The starting design is a nanobody that settles into no well-defined position on its target, an AraC family transcriptional regulator from Escherichia coli.

Target sequence: MMRTKVFNNLLEWIEENLSAKMKVDDIAKKSGYSRRYIYQLFVDKLGVSPIEYLRGRRLCQATNWLKLTNASGQQIANKLGYSCYQAFSRDFRKHFNVSPIEFRKNHEWNMNGIQVTPFISEISSDISLCEILN

Starting nanobody: QVQLVESGGGLVQAGDSLRLSCAASGLTFSTHNMGWFRQAPGREREFVASITGSGGNTYGTDSVKGRFAISRDNAKNTMYLQMNSLKPEDTAVYYCAALGSRGGNYEWAYWGQGTQVTVSS

This is the structural model for those sequences.
Amino acid sequence: MMRTKVFNNLLEWIEENLSAKMKVDDIAKKSGYSRRYIYQLFVDKLGVSPIEYLRGRRLCQATNWLKLTNASGQQIANKLGYSCYQAFSRDFRKHFNVSPIEFRKNHEWNMNGIQVTPFISEISSDISLCEILN
Amino acid sequence: QVQLVESGGGLVQAGDSLRLSCAASGLTFSTHNMGWFRQAPGREREFVASITGSGGNTYGTDSVKGRFAISRDNAKNTMYLQMNSLKPEDTAVYYCAALGSRGGNYEWAYWGQGTQVTVSS
């Protein structure tokens, strides 16, 4: 079984290297474990598959671009590897319960809002729910 | 104070169904991934199933796939485990758990006290 410190270092590596192209195979290569073991480890440690973890982290990056840049929804979708805006918007809404357009327009939303992510639910109100592990 | 309370356990025969419930309080339920674990006598606690905070994705260990279904009702702060086609091997204490963060590290931070499920042949 992988120690908690080693697992957290893997998550940090994922965050530092996250791209539209990163796959579970890249995580397996980095860790030296099989894809099957990586799947079991993520489900055991985080309650989600590594694919869903990567998807969640990419959607969190989208919130940064929505709040901090003028990038269009289509430009953000392309950057994150979605085939079209509709696919991005559907996943974004499933994850955050609002559309990307509504998220950008809402002055009361911040990275510390009530949005659900698989990573953090108890971080102080001054820290985004999408923020990576320390 | 976070509380997780399991219910719905009991004694049943092989092939029967049970539905477990986990009532949660003291947390913002919809922001937590939730899970079911089980521990049989003399064995380590093992992962059974999990569900994301939104309920959009579920996962289950191989031995229960096709038989157990996890769900949640965020309006009622309750998670469920529907257990069908029960086998004697499913006999265990079943625990609900909520994923949290401690010192920047993810972990199953909150646990219920467990509910006994006993499946006789």

All structures and effects described here are a structural model's predictions, plausible but untested by experiment. Residues are numbered sequentially along each chain, not by an antibody scheme. Each step is made from, and compared with, the best design so far.

The first step makes the swaps S54R and Y59W in CDR2, and predicted affinity falls. Both side chains grow, and one gains a positive charge. Neither design has a reliable placement, so contacts cannot explain the decline. The starting design is retained.

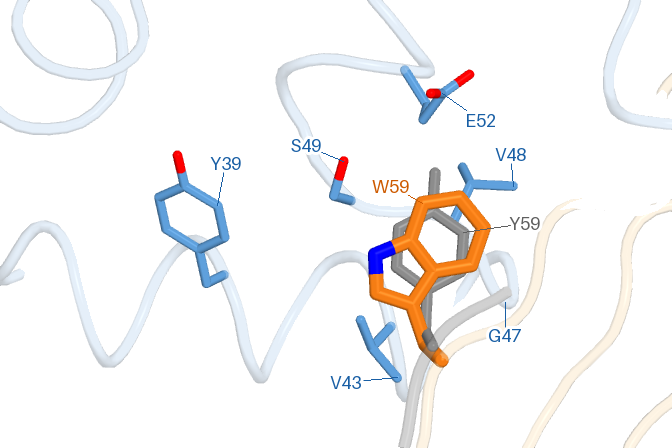
Y59W near target V43, S49 and E52, with the old side chain gray, the new one orange and target residues blue. Here and below, any dashes link polar atoms that lie close in one sampled model; the description keeps to bonds found in a majority of the models.

Step 2 combines T52D and N57P in CDR2 with L99I in CDR3 and is disfavored by the calculation. The swaps add a negative charge, a backbone constraint and branching near the main chain. The binder's position stays uncertain, leaving the cause open, and none is kept.

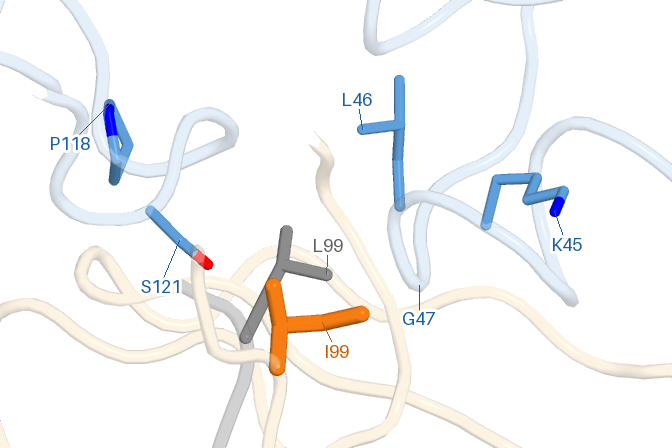
L99I beside target K45, L46 and G47.

In step 3, N33A in CDR1 and G100P in CDR3 are together predicted to be harmful. One removes a polar amide and the other stiffens a loop, again without a dependable interface to interpret. Both are dropped.

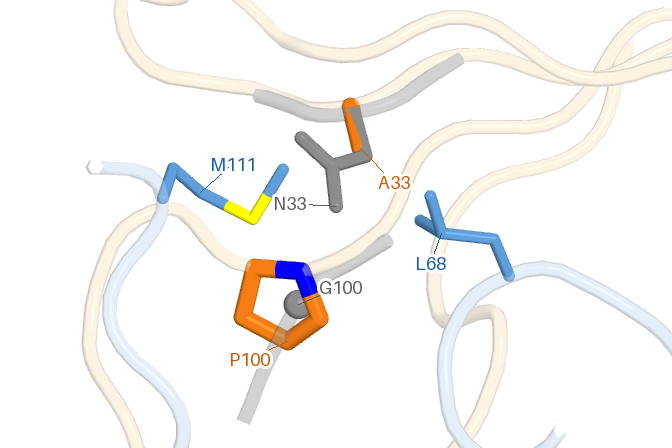
N33A and G100P with target L68 and M111, the old binder laid onto the new pose.

With H32R in CDR1 and G104L in CDR3, step 4, predicted affinity rises sharply. The nanobody now takes a defined position. L104 rests against E15 in a target helix, plausibly using the hydrocarbon stem of the glutamate, while R32 finds no lasting partner. The contacts point toward the leucine, but neither swap is tested alone. Both are carried forward.

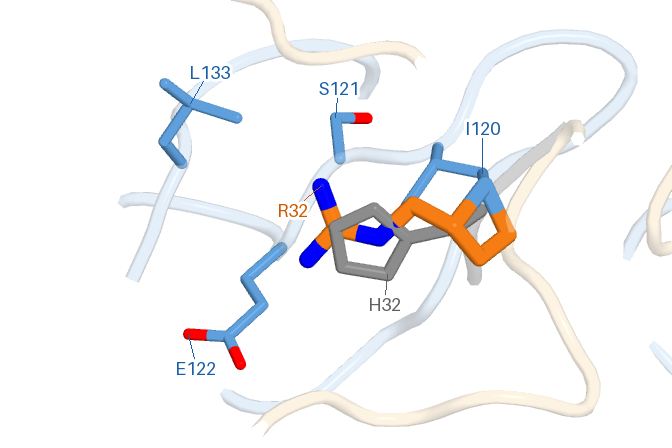
H32R with target I120, S121 and E122.

Step 5 introduces F29I and R32Y in CDR1 and is favored by the calculation. Where arginine was unengaged, Y32 lays its broad side chain against target T117. Position 29 has no steady contact before or after. The binder shifts, so that its N33 hydrogen-bonds to the backbone of target L46 and its framework D62 forms a salt bridge with target R36. Some of the gain may thus be indirect. This becomes the best design so far.

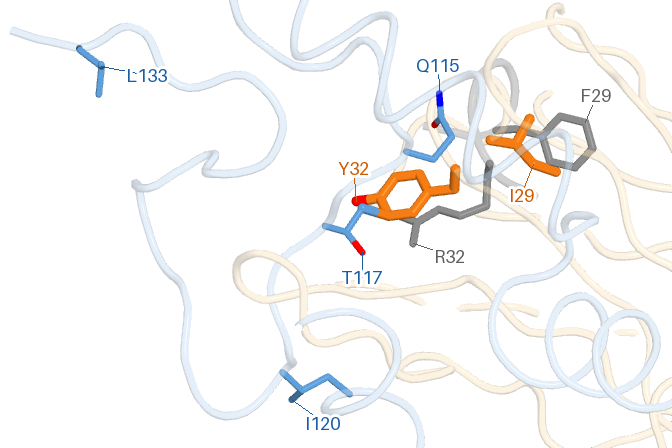
R32Y and F29I with target Q115, T117 and I120.

Step 6, G100S and L104Y in CDR3, is expected to give a much weaker binder. Y104 keeps target E15 and adds E12 and a backbone hydrogen bond to N8, while position 100 goes from grazing target T117 and F119 to grazing E122. As the binder moves, its N33 meets target I120, but its W108 leaves target L46. That hydrophobic loss may outweigh the additions. The swaps are discarded.

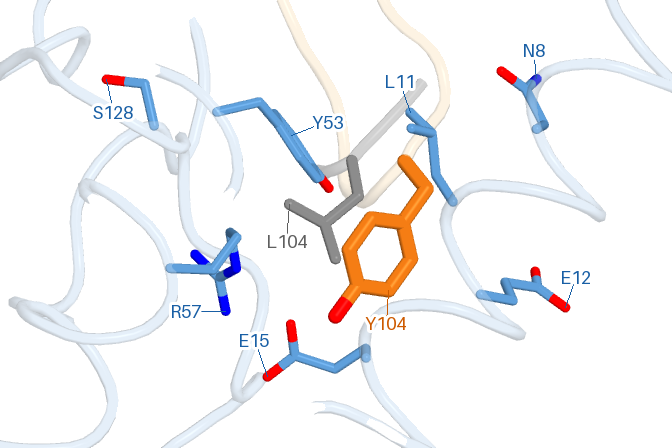
L104Y among target N8, E12 and E15.

The CDR2 swaps T52V and Y59S, step 7, are strongly disfavored by the calculation. T52 only brushed target G47 and V48, whereas Y59 lay across target V43, G47, V48 and S49. Serine is probably too small to cover that patch, although valine also removes a hydroxyl. The variant has no clear placement and is set aside.

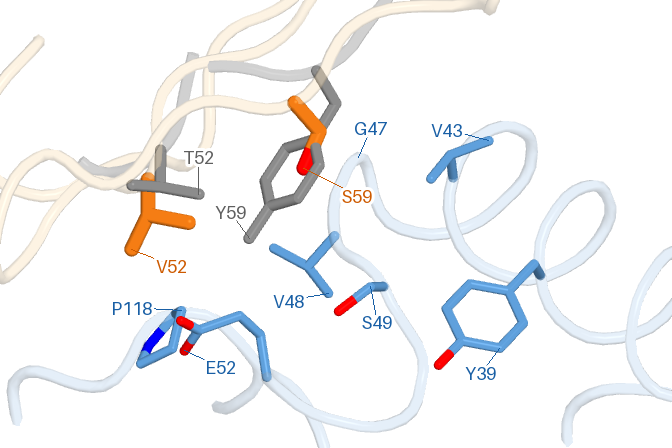
Y59S and T52V near target V43, G47, V48 and S49.

In step 8, L99V and R102T shorten two CDR3 side chains, and predicted affinity falls steeply. L99 had leaned on target L46, and R102 on target F119. The replacements may not reach these hydrophobic partners, and the binder's position becomes uncertain. Neither is kept.

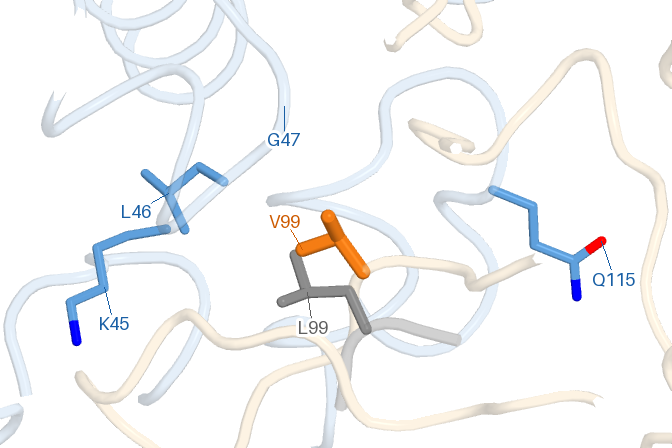
L99V beside target K45, L46 and G47.

Step 9 brings T52S and G55R in CDR2 with N105Q in CDR3, and predicted affinity rises. All three old residues made only glancing contact. S52 now hydrogen-bonds to target E52. Binder R55 lies along target E52 and K94 and forms a salt bridge with D91, despite the nearby positive charges of K94 and the target's own R55. The longer Q105 settles against target N8.

The binder also shifts: its N57 and Y59 engage target E52, its Y106 gives up a backbone hydrogen bond to target N8 and meets Y53, and its W108 releases target K45. A richer polar network around E52 plausibly contributes, though no single swap can be credited. All three enter the best design so far.

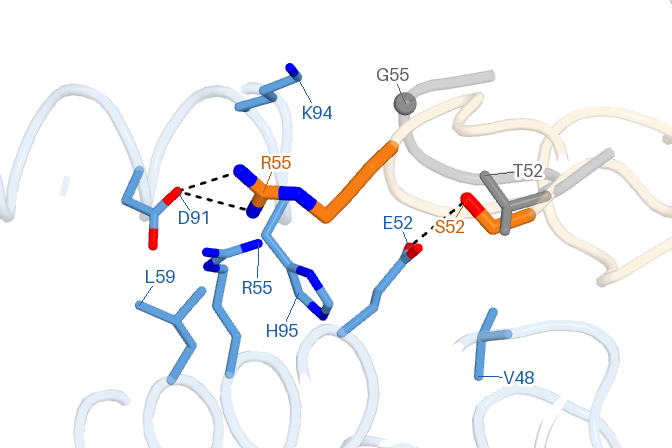
G55R and T52S with target E52, D91 and K94.

Step 10 pairs R55D in CDR2 with W108Y in CDR3 and is predicted to be very harmful. Aspartate puts a negative charge where arginine met the acidic target residues E52 and D91, probably causing repulsion. Tyrosine replaces an indole that hydrogen-bonded to the backbone of target D44 and covered G47. No reliable placement survives, and the pair is rejected.

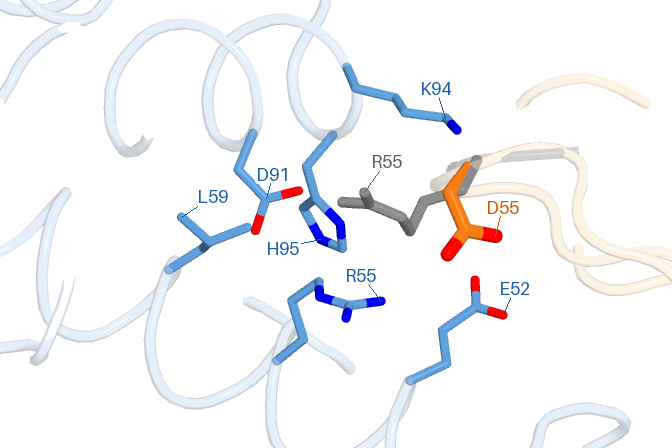
R55D near target E52, D91 and K94, the variant laid onto the earlier design's pose.

N57R and Y59G in CDR2, with Y110D in CDR3, make step 11, which is expected to be a far weaker binder. N57 and Y59 both hydrogen-bonded to target E52, and Y59 also bonded to target S49 and covered the adjoining loop. Y110 had no steady partner. The CDR2 losses are thus the likelier reason that the binder's position becomes undefined. The swaps are dropped.

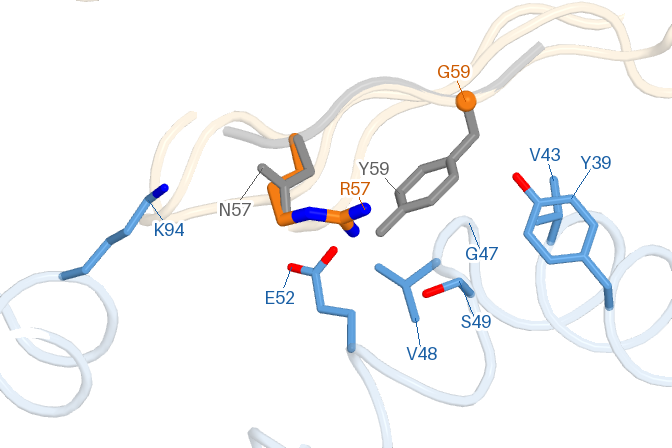
Y59G and N57R near target V43, S49 and E52, the variant laid onto the earlier design's pose.

After R55G and Y59F in CDR2, step 12, predicted affinity falls markedly. Glycine forfeits the salt bridge to target D91. F59 still touches target V43 and S49 and reaches Y39, but has no hydroxyl to bond with S49 and E52. The binder slides, gaining a hydrogen bond to target N97 while losing those made by its N33 and S52. Either swap could be responsible, and neither is retained.

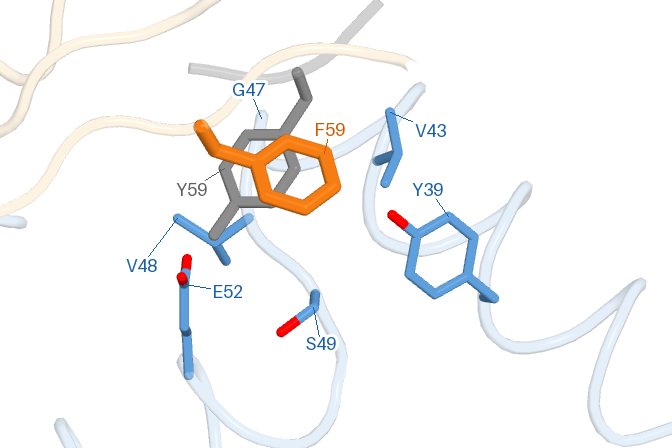
Y59F among target Y39, V43, S49 and E52.

Step 13 places L99Y, S101N and Y110F in CDR3 and is heavily disfavored by the calculation. Of the old residues, only L99 had a firm partner, target L46, while S101 skimmed target S125 and D126. Tyrosine may be too bulky at position 99, but the variant has no trustworthy placement to confirm this. It is discarded.

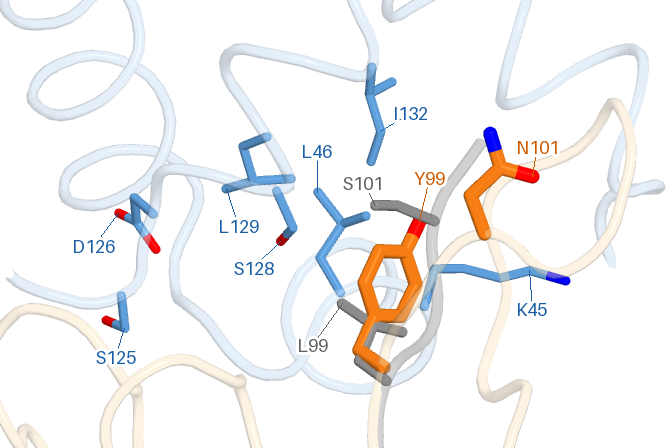
L99Y and S101N with target L46, S125 and D126.

In step 14, Y32N in CDR1 and S52Y in CDR2 are predicted to be very harmful. Y32, by now resting on target S124 and D126, gives way to an asparagine that merely grazes S121 and I123. Y52 presses on target V48 and E52 without serine's hydrogen bond. The displaced binder bonds to target N97, but its F47, S54 and R55 leave target D44, H95 and E52, respectively. Both swaps are dropped.

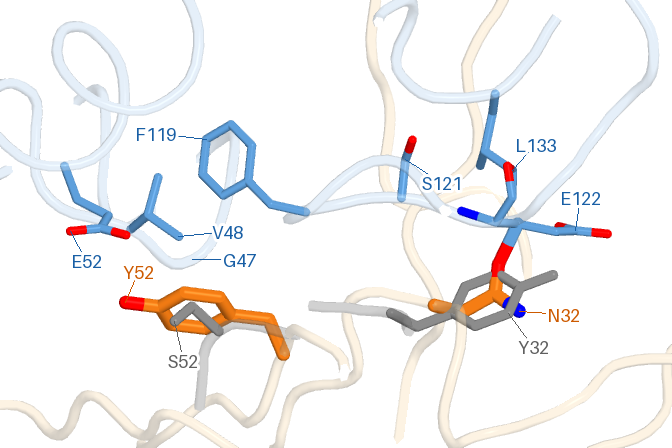
Y32N and S52Y with target V48, E52 and S121.

Step 15 joins S52Y to S101T in CDR3, and predicted affinity again falls sharply. Y52 now hydrogen-bonds to target E52 and touches V48 and F119, while position 101 remains marginal. Despite new contacts elsewhere, binder F47, S54 and R55 lose the same partners as in step 14. The repetition suggests that a large ring at position 52 pushes the binder out of register. The variant is not kept.

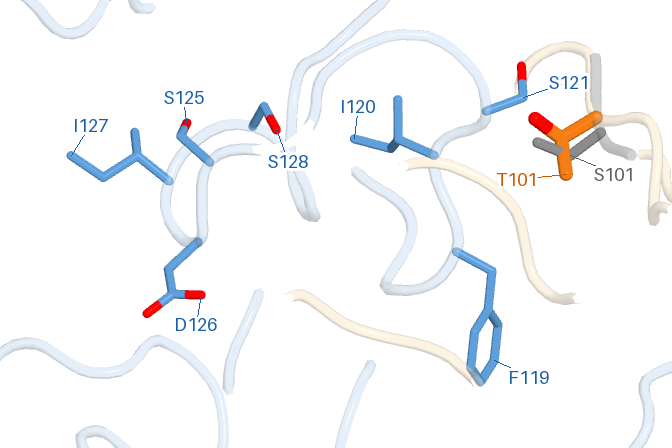
S101T near target F119, S121, S125 and D126.

The CDR3 swaps L99A and Y106H, step 16, are expected to yield a much weaker binder. Alanine scarcely reaches target L46, which leucine had covered. Y106 sat against target L11, L46 and Y53, whereas the smaller, more polar histidine holds none of them in the shifted complex. Uncovering this hydrophobic patch is the likely cost, and both swaps are rejected.

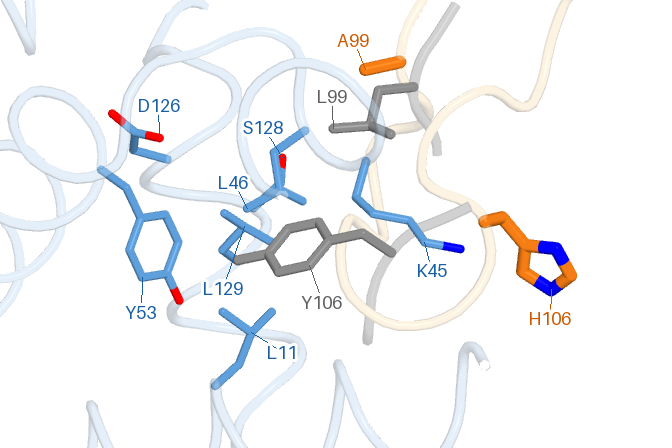
Y106H and L99A with target L11, L46 and Y53.

Step 17, G100P and Q105P in CDR3, is strongly disfavored by the calculation. Position 100 has no steady partner either way. Position 105 moves from target N8 to L11 and L46, while binder Y106 loses those two residues and Y53. The prolines probably reshape the loop, leaving a small ring where a large one sat. They are not carried forward.

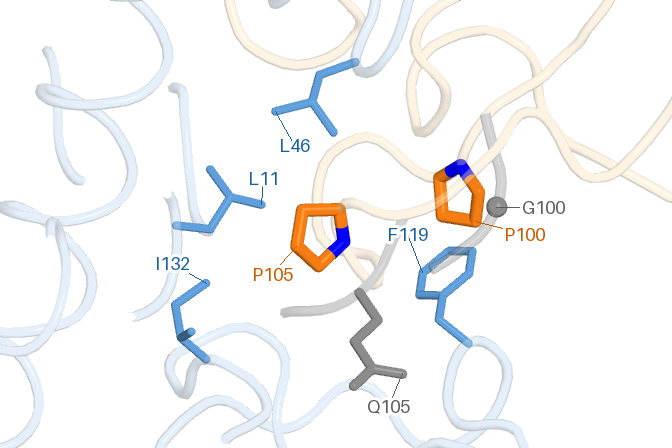
Q105P and G100P with target L11, L46 and F119, the old binder laid onto the new pose.

With G100D and L104G in CDR3, step 18, predicted affinity falls. The binder shifts, and G104 only brushes target I132 where leucine had rested on E15. D100, like the glycine before it, is unengaged. Lost packing is a reasonable explanation, though the added charge or altered loop flexibility may contribute. Neither swap is adopted.

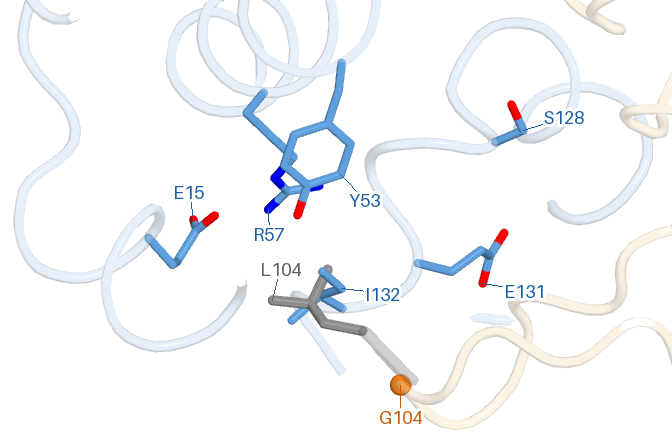
L104G near target E15, Y53 and I132.

The best design overall comes from step 9. It differs from the start by F29I, H32Y, T52S, G55R, G104L and N105Q, has a confidently modelled interface, and is expected to be a far stronger binder.

Final sequence: QVQLVESGGGLVQAGDSLRLSCAASGLTISTYNMGWFRQAPGREREFVASISGSRGNTYGTDSVKGRFAISRDNAKNTMYLQMNSLKPEDTAVYYCAALGSRGLQYEWAYWGQGTQVTVSS

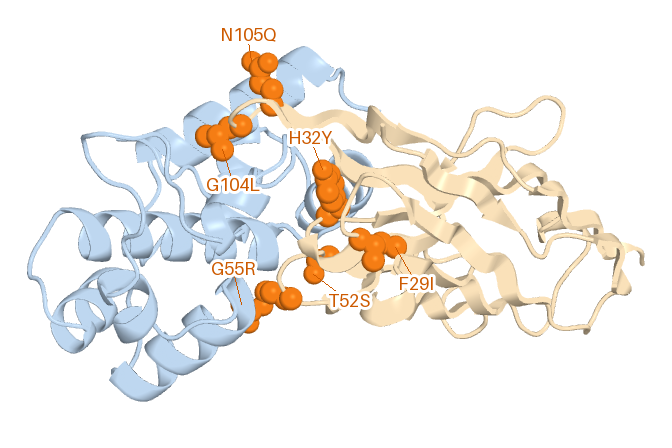
The whole final complex, with the target pale blue, the binder pale orange and side chains that differ from the start as orange spheres.

The predictions favor a binder that surrounds the target's V43 to S49 stretch, with polar contacts from CDR2 and hydrophobic ones from CDR3. In CDR2, they favor a small S52, the amide of N57 and the hydroxyl of Y59 bonding to target E52, with the Y59 ring covering the loop and a long, positive R55 reaching target D91. In CDR3, they favor L99 on target L46, an aromatic Y106 on target L11, L46 and Y53, and L104 and Q105 against target E15 and N8. Binder N33, S50 and W108 hydrogen-bond to the target backbone, supported by aromatic packing from Y32 and F47 and the salt bridge from D62 to target R36.

Because the swaps came in groups, individual preferences remain inferences. The calculation disfavors designs with bulk at binder position 52, aspartate or glycine at 55, replacements for Y59, L99, L104 or Y106, or changes to the flexible G100.